Substitutions in a minibinder against glutaredoxin 2

The target was glutaredoxin 2 from an unclassified Nocardioides, possibly a single domain of it.

Target sequence: MPLIPPVHHSAGTPATGSQPAAAMRVTVVESEACHFCEDALAALSGFAQDHEFALDVVDIRSQTGQALVQRHRPSLTPLVLVDGEFFSQGRLPRRKFAKLLTARGLDG

Starting binder sequence: PNPNLRIRGGSRRANRAFRRFLLIVERLRPEMGEDMEELVEDAIEAAARGDVEMFIRLGMQFVFEARALTRDPRARRLLRRFRRELRRLAQ

Computed backbone of the complex, before any changes:
């Protein structure tokens, strides 16, 4: 249960290291030479222009990335988690993600 | 899906692959969930705008997920043939 109040909409592209605390956290586990990884990050950057969520990008070869792969057992990259729970693998489903934002009251 | 749908500006080989994709989609539609339906729509949209490279990538993911979804031997044979066509298009 989040104890931090939701932060208002980010007006621009989120910058690394300066994001405010957010009610929703999106984690993208990516690999090298991964078109769908680039595609997902571009789409999420677009969503972040009008919606507030934290975005963590994790290299699949890192210790954290390997732990997430062991837990979630994806067959495709990127692996996308929302609040630590499996959301998608491979092509990021934009309609599904937009629906999630609406369900959480984050579409603004 | 409309059987007259085409990849915009696509080659004969690309349009053959697209027609096979649409036939497989119709065969598998009763088994597909929302996530797979969105993948199919994205692939059709890529074809409609002539983005053959994106169609190939989405088609490959579709084959992967569809093979995990169905046990129908005929559908699985169609999926293998479609994957082969996608790989040939990617050359």
């Amino acid at each position: 249960m989040p104890l931090i109040p939701p932060v208002h909409h980010s007006a621009g592209t989120p910058a690394t290291g300066s994001q405010p605390a957010a009610a929703m956290r999106v984690t993208v586990v990516e690999s090298e030479a991964c078109h769908f990884c680039e595609d997902a990050l571009a789409a999420l950057s677009g969503f972040a222009q009008d919606h507030e969520f934290a975005l963590d990008v994790v290299d699949i070869r890192s210790q954290t990335g390997q732990a997430l792969v062991q837990r979630h057992r994806p067959s495709l990259t990127p692996l996308v988690l929302v609040d630590g729970e499996f959301f998608s693998q491979g092509r990021l489903p934009r309609r599904k993600f937009a629906k999630l934002l609406t369900a959480r009251g984050l579409d603004g | 899906p409309n059987p007259n749908l085409r990849i915009r500006g696509g080659s004969r080989r690309a349009n053959r692959a697209f027609r096979r994709f649409l036939l497989i989609v119709e065969r598998l539609r009763p088994e597909m969930g929302e996530d797979m339906e969105e993948l199919v729509e994205d692939a059709i949209e890529a074809a409609a705008r002539g983005d053959v490279e994106m169609f190939i990538r989405l088609g490959m993911q579709f084959v992967f997920e569809a093979r995990a979804l169905t046990r129908d031997p005929r559908a699985r044979r169609l999926l293998r043939r479609f994957r082969r066509e996608l790989r040939r298009l990617a050359q």

All structures were predicted, and every effect on binding was computed from those models rather than measured.

1. The first variant was p.Glu34Trp, in the binder's second helix, where Glu34 formed a salt bridge with target Lys99. It scored below the starting design, which remained the template. Tryptophan lay against target Lys96 and Lys99, but this packing apparently did not repay the lost charge pair.

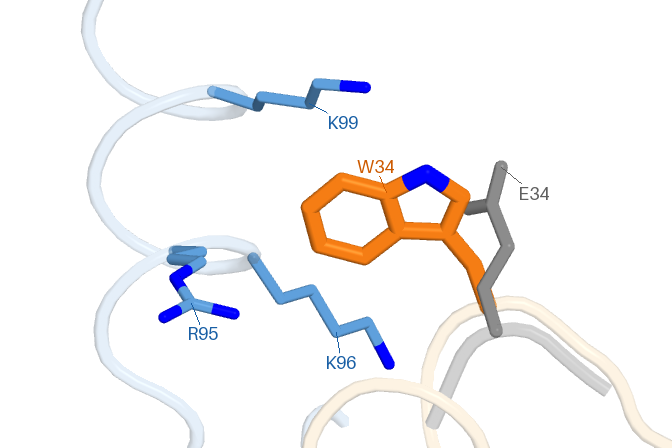
Binder p.Glu34Trp near target Arg95, Lys96 and Lys99, with the old side chain gray, the new one orange and target residues blue. Dashes in these pictures mark polar contacts in a single prediction; the description keeps to bonds found in a majority of the models.

2. p.Met54Arg + p.Phe64Arg changed the third helix. Met54 grazed target His35, Phe36 and Arg91, while Phe64 rested on target Ser75 and Leu76. The pair was predicted to weaken binding greatly, and no reliable binding pose emerged. Positive charge may suit these largely nonpolar contacts poorly, though either arginine could have been responsible.

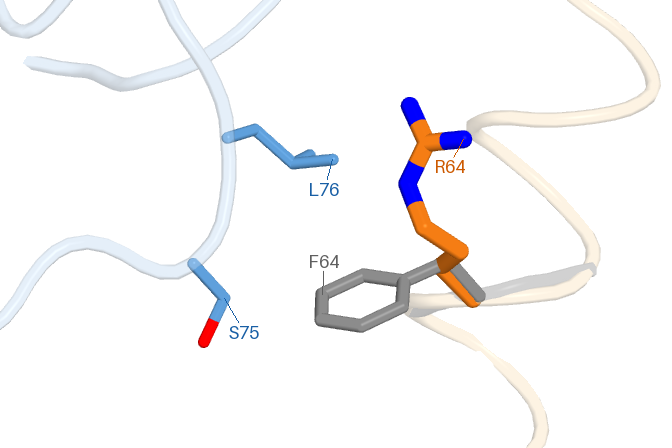
Binder p.Phe64Arg, overlaid on the template's pose, with target Ser75 and Leu76.

3. p.Asn4Arg + p.Phe64Leu altered a loop residue with no consistent target contact and the ring lying on target Ser75 and Leu76. The variant scored above the template and replaced it. Leu64 kept both contacts, and Arg4 made no lasting ones. The smaller hydrophobic side chain may have fitted better, but its effect was not isolated.

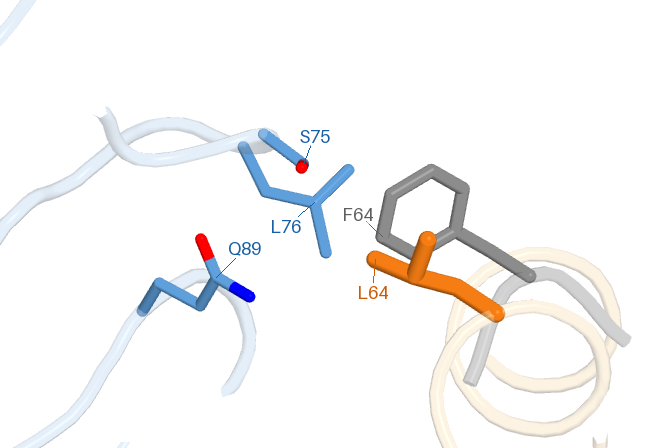
Binder p.Phe64Leu with target Ser75, Leu76 and Gln89.

4. p.Leu64Phe + p.Glu85Asp restored the ring beside target Ser75 and Leu76 and shortened a fourth-helix residue that had no regular target contact. This scored below the template. Phe64 touched the same residues as leucine, and Asp85 stayed out of the interface. The result again pointed toward leucine, although Asp85 may have contributed.

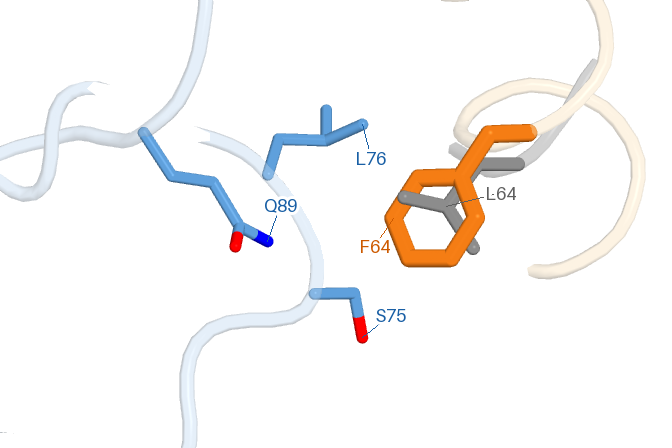
Binder p.Leu64Phe with target Ser75, Leu76 and Gln89.

5. Next came p.Leu39Phe + p.Gln61Leu. Binder Leu39 brushed target Arg91, while Gln61 lay against target Leu76 and Gly90 and hydrogen-bonded to the backbone of Gln89 and Arg91. Predicted binding was much weaker. Both new side chains packed against Arg91, and Leu61 also met target Phe36, but the backbone bonds disappeared. Binder Arg57 lost contact with Phe36, and Leu64 with Leu76. Leucine's inability to form side-chain hydrogen bonds was a plausible cause, though the bulkier Phe39 could share the blame.

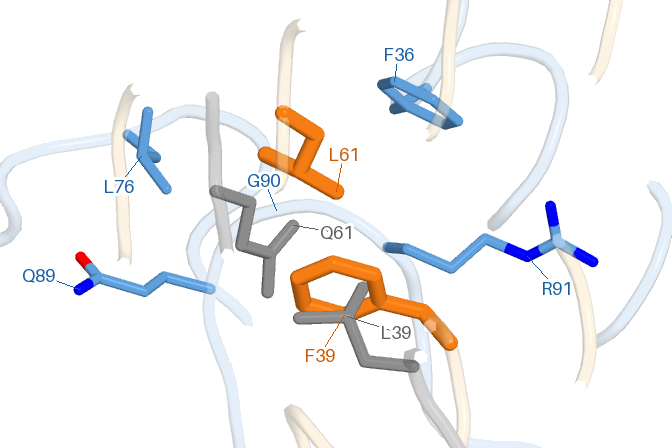
Binder p.Leu39Phe + p.Gln61Leu with target Phe36, Leu76, Gln89, Gly90 and Arg91.

6. p.Asp42Trp replaced a second-helix acid that touched target Arg91 and formed a salt bridge with it. The variant scored far below the template. Trp42 reached target Asp39, Arg91 and Arg94, and binder Asp35 and Glu38 gained contacts, while binder Leu58 lost Arg91. The added contacts seemed a poor exchange for a negative charge beside the arginine.

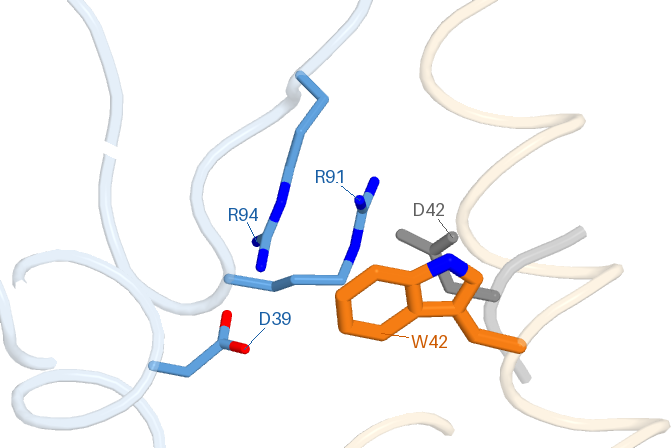
Binder p.Asp42Trp with target Asp39, Arg91 and Arg94.

7. In p.Glu34Asp + p.Arg57Glu, the first position had packed and paired with target Lys99. The second, in the third helix, had rested on target His35 and Phe36, with a hydrogen bond to the histidine. The combination was predicted to strengthen binding and became the template. Asp34 kept the salt bridge, and Glu57 kept the arginine's contacts, so contacts alone did not explain the gain. A more negative binder may suit this basic surface, but neither substitution was tested alone.

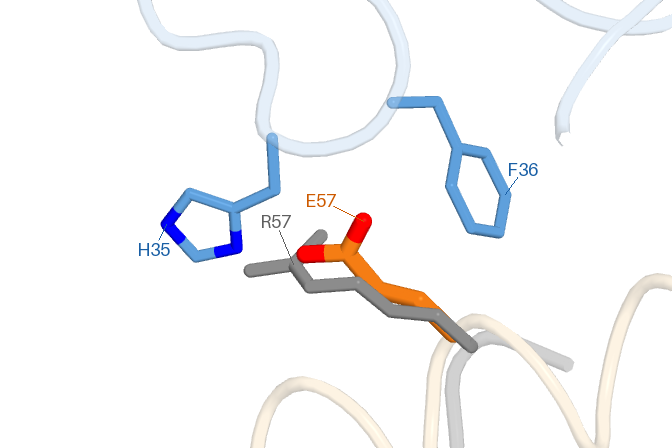
Binder p.Arg57Glu with target His35 and Phe36.

8. p.Leu39Gln put a polar side chain where the second helix leaned on target Arg91. It scored below the template. Gln39 held no persistent target contact, suggesting that leucine had provided useful nonpolar support for the arginine's long side chain.

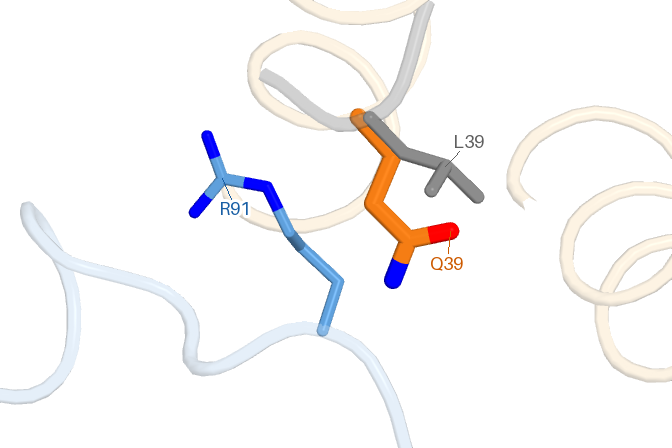
Binder p.Leu39Gln with target Arg91.

9. p.Asp34Trp + p.Asp35Glu changed two neighbors: Asp34 paired with target Lys99, and Asp35 sat against target Pro93 and Lys96. A large weakening of binding was predicted. Trp34 touched Lys99 without the salt bridge. Glu35 gained a bridge to Lys96 but left Pro93, and binder Gln61 lost target Gly90. Removing the acid at 34 probably hurt, as in variant 1, and the longer Glu35 may have added to the cost.

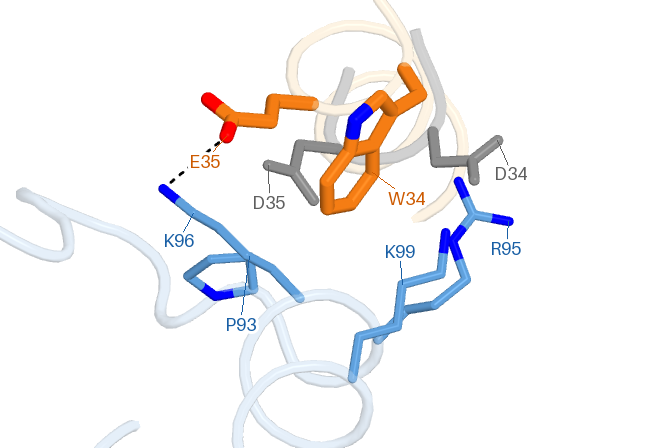
Binder p.Asp34Trp + p.Asp35Glu with target Pro93, Arg95, Lys96 and Lys99.

10. p.Glu38Arg + p.Leu64Met involved both contacting helices. Glu38 lay against target Arg91, Pro93, Arg94 and Arg95, forming a salt bridge with Arg91 and hydrogen bonds to the backbone of Arg94 and Arg95. Leu64 touched target Leu76. The variant scored far below the template, and its placement on the target was uncertain. Reversing a charge among three arginines was the likelier cause, although Met64 was not tested separately.

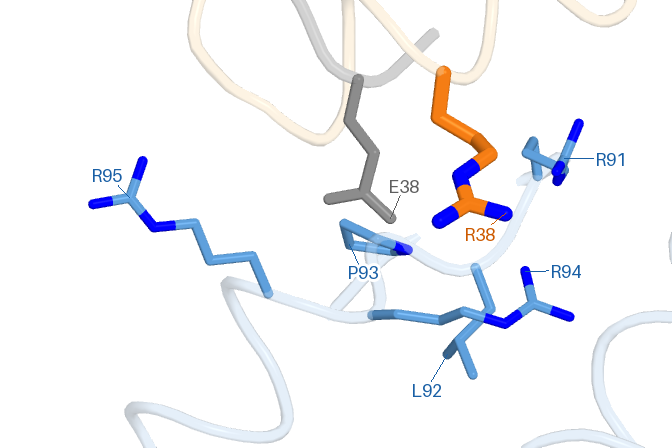
Binder p.Glu38Arg with target Arg91, Leu92, Pro93, Arg94 and Arg95.

11. p.Asp42Asn swapped the acid paired with target Arg91 for an amide of similar size. This was predicted to weaken binding severely, and the models gave no dependable pose. Since both a bulky and a closely matched neutral replacement had fared badly, the charge itself appeared to matter.

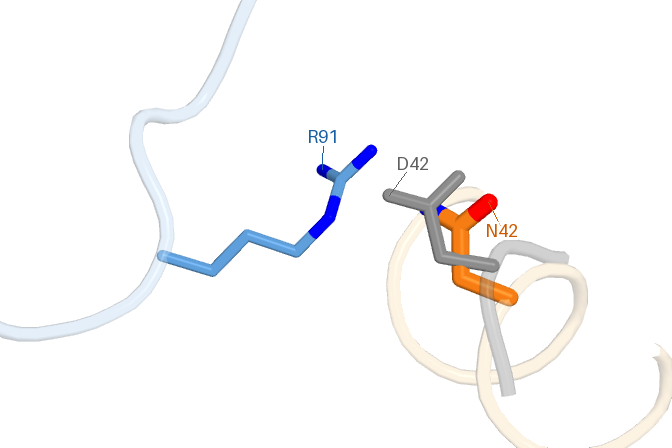
Binder p.Asp42Asn with target Arg91.

12. p.Glu37Trp changed a second-helix residue that only skimmed target Arg95. It scored about level with the template, which was retained. Trp37 was just as peripheral, and binder Glu38 lost its contact with target Pro93. The position probably lay too near the edge for either charge or bulk to count much.

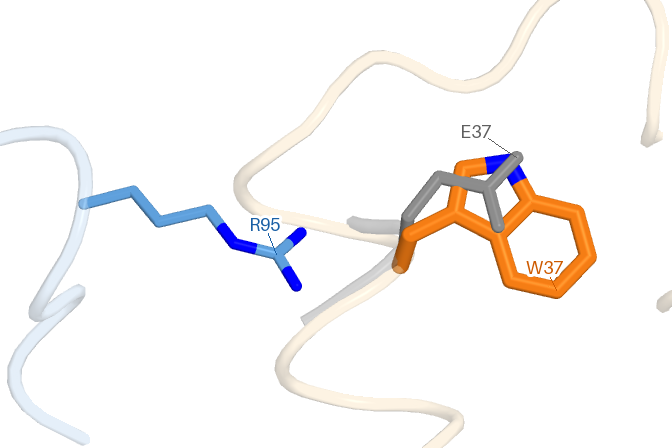
Binder p.Glu37Trp with target Arg95.

13. p.Glu38Thr + p.Glu57Asp shortened the glutamate bound along target Arg91 to Arg95 and the one bound to target His35 and Phe36. The variant fell far below the template in score. Thr38 made only marginal contact with Arg91, while Asp57 kept the hydrogen bond but no longer packed on His35. Nearby, binder Asp34 switched from target Lys99 to Arg95, Asp35 traded its Lys96 contact for a bond to the Arg94 backbone, and Glu41 lost its salt bridge to Arg95. This rearrangement suggested that Glu38 organized the acidic patch, though Asp57 may also have cost something.

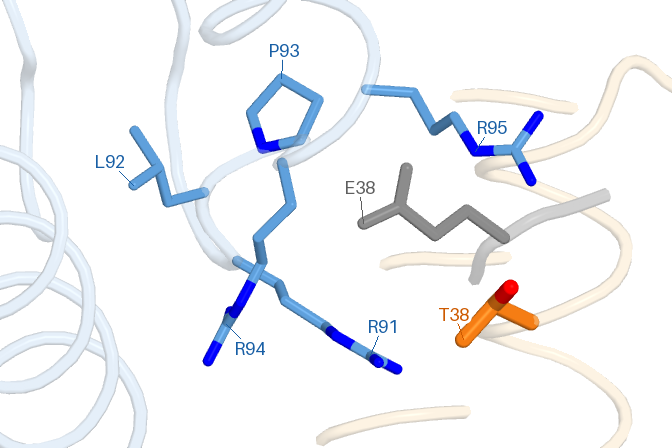
Binder p.Glu38Thr with target Arg91, Leu92, Pro93, Arg94 and Arg95.

14. p.Glu57Thr altered only the residue that hydrogen-bonded to target His35 and packed against it and Phe36. It was predicted to weaken binding considerably. Thr57 kept Phe36 but lost His35 entirely, and a new contact between binder Asp34 and target Arg95 did not compensate. Threonine was probably too short to engage the histidine, which arginine, glutamate and aspartate had all reached.

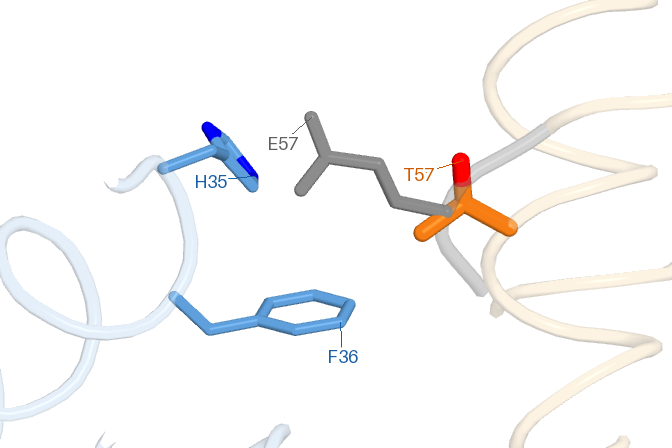
Binder p.Glu57Thr with target His35 and Phe36.

15. p.Met54Trp enlarged a third-helix side chain that now rested on target His35 and Phe36. It scored above the template and was carried forward. Trp54 kept both contacts and extended to target Asp39, while binder Gln61 gained packing against target Arg91. The broad indole likely covered the two target rings better than methionine had.

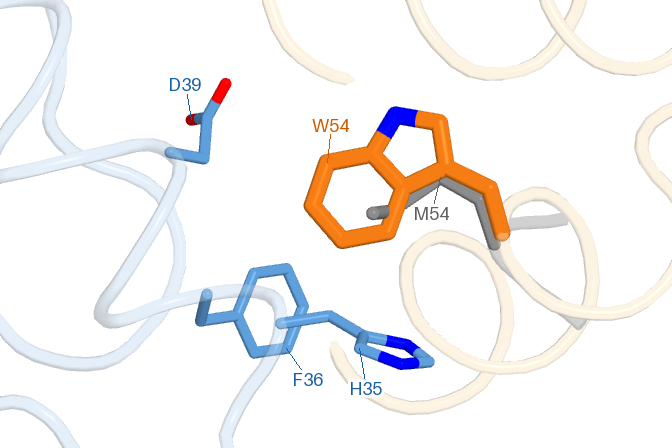
Binder p.Met54Trp with target His35, Phe36 and Asp39.

16. p.Asp35Glu + p.Glu41Pro changed the aspartate lying on target Pro93 and Lys96 and the glutamate paired with target Arg95. The pair scored far below the template. Glu35 again exchanged Pro93 for a salt bridge to Lys96, Pro41 had no stable target contact, and binder Glu38 stopped packing on Arg91. Proline removed a charge pair and may have distorted the second helix, but its share of the loss could not be separated from that of Glu35.

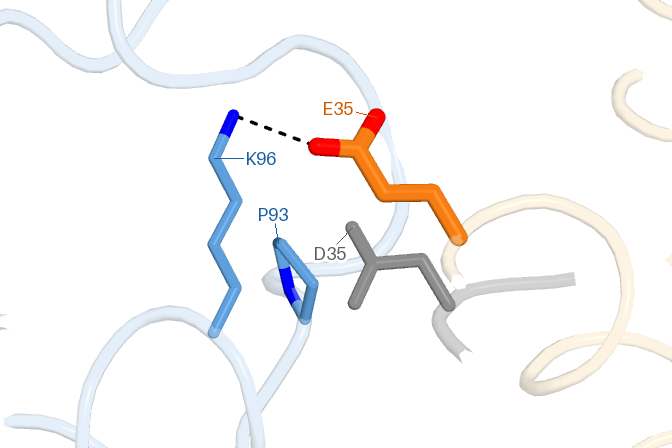
Binder p.Asp35Glu with target Pro93 and Lys96.

17. In p.Glu37Leu + p.Gln61His, Glu37 had been at the fringe of target Arg95. Gln61 had touched target Leu76, Gly90 and Arg91 and bonded to the backbone of Gln89 and Arg91. Predicted binding was essentially unchanged, and the template stayed. Leu37 made no consistent contact, while His61 preserved glutamine's interactions and added target Phe36. Unlike leucine in variant 5, histidine could still bond to the backbone, which may explain why it was tolerated.

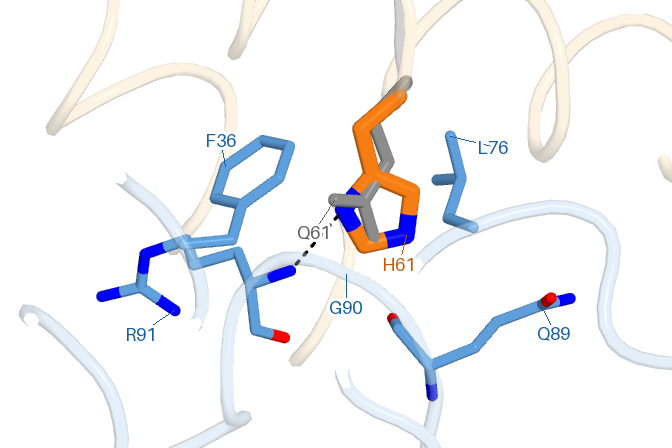
Binder p.Gln61His with target Phe36, Leu76, Gln89, Gly90 and Arg91.

The best design was variant 15, carrying p.Asn4Arg + p.Glu34Asp + p.Met54Trp + p.Arg57Glu + p.Phe64Leu. It scored far above the starting design, and its interface was predicted with confidence.

Final binder sequence: PNPRLRIRGGSRRANRAFRRFLLIVERLRPEMGDDMEELVEDAIEAAARGDVEWFIELGMQFVLEARALTRDPRARRLLRRFRRELRRLAQ

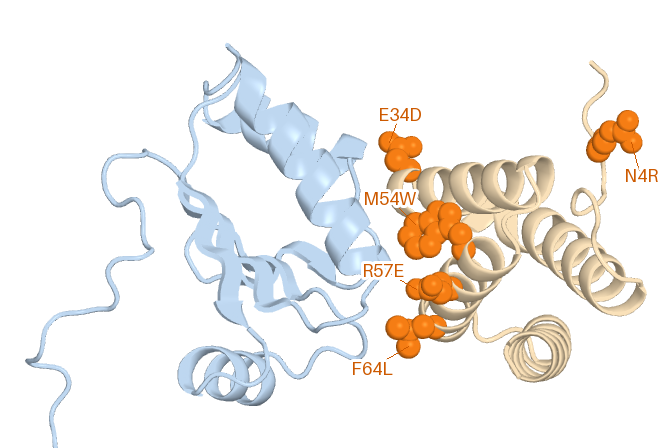
The final complex, with the target pale blue, the binder pale orange and side chains that differ from the start shown as orange spheres.

The predictions favored an acidic second helix facing the target's basic stretch from Arg91 to Lys99. Binder Glu38 paired with target Arg91 and Arg95 and bonded to the backbone of Arg94 and Arg95. Binder Asp42 paired with Arg91, Glu41 with Arg95, and an acid at 34 with Lys99. Binder Asp35 packed on Pro93 and Lys96, and Leu39 supported Arg91, while position 37 tolerated hydrophobic replacements.

On the third helix, the models favored tryptophan at 54 over target His35 and Phe36, with a long polar side chain such as glutamate at 57 to reach the histidine. Binder Leu58 lay against Phe36 and Arg91. Position 61 suited glutamine or histidine, both able to bond to the backbone of target Gln89 and Arg91, and position 64 tentatively suited leucine against Ser75 and Leu76.

The predictions argued against removing the acid at binder position 34 or 42, even in exchange for more packing, and against glutamine at 39 or threonine at 57. On the less certain evidence of paired substitutions, they also disfavored replacing Glu38, lengthening Asp35, and placing proline at 41, leucine at 61 or arginine at 54 and 64.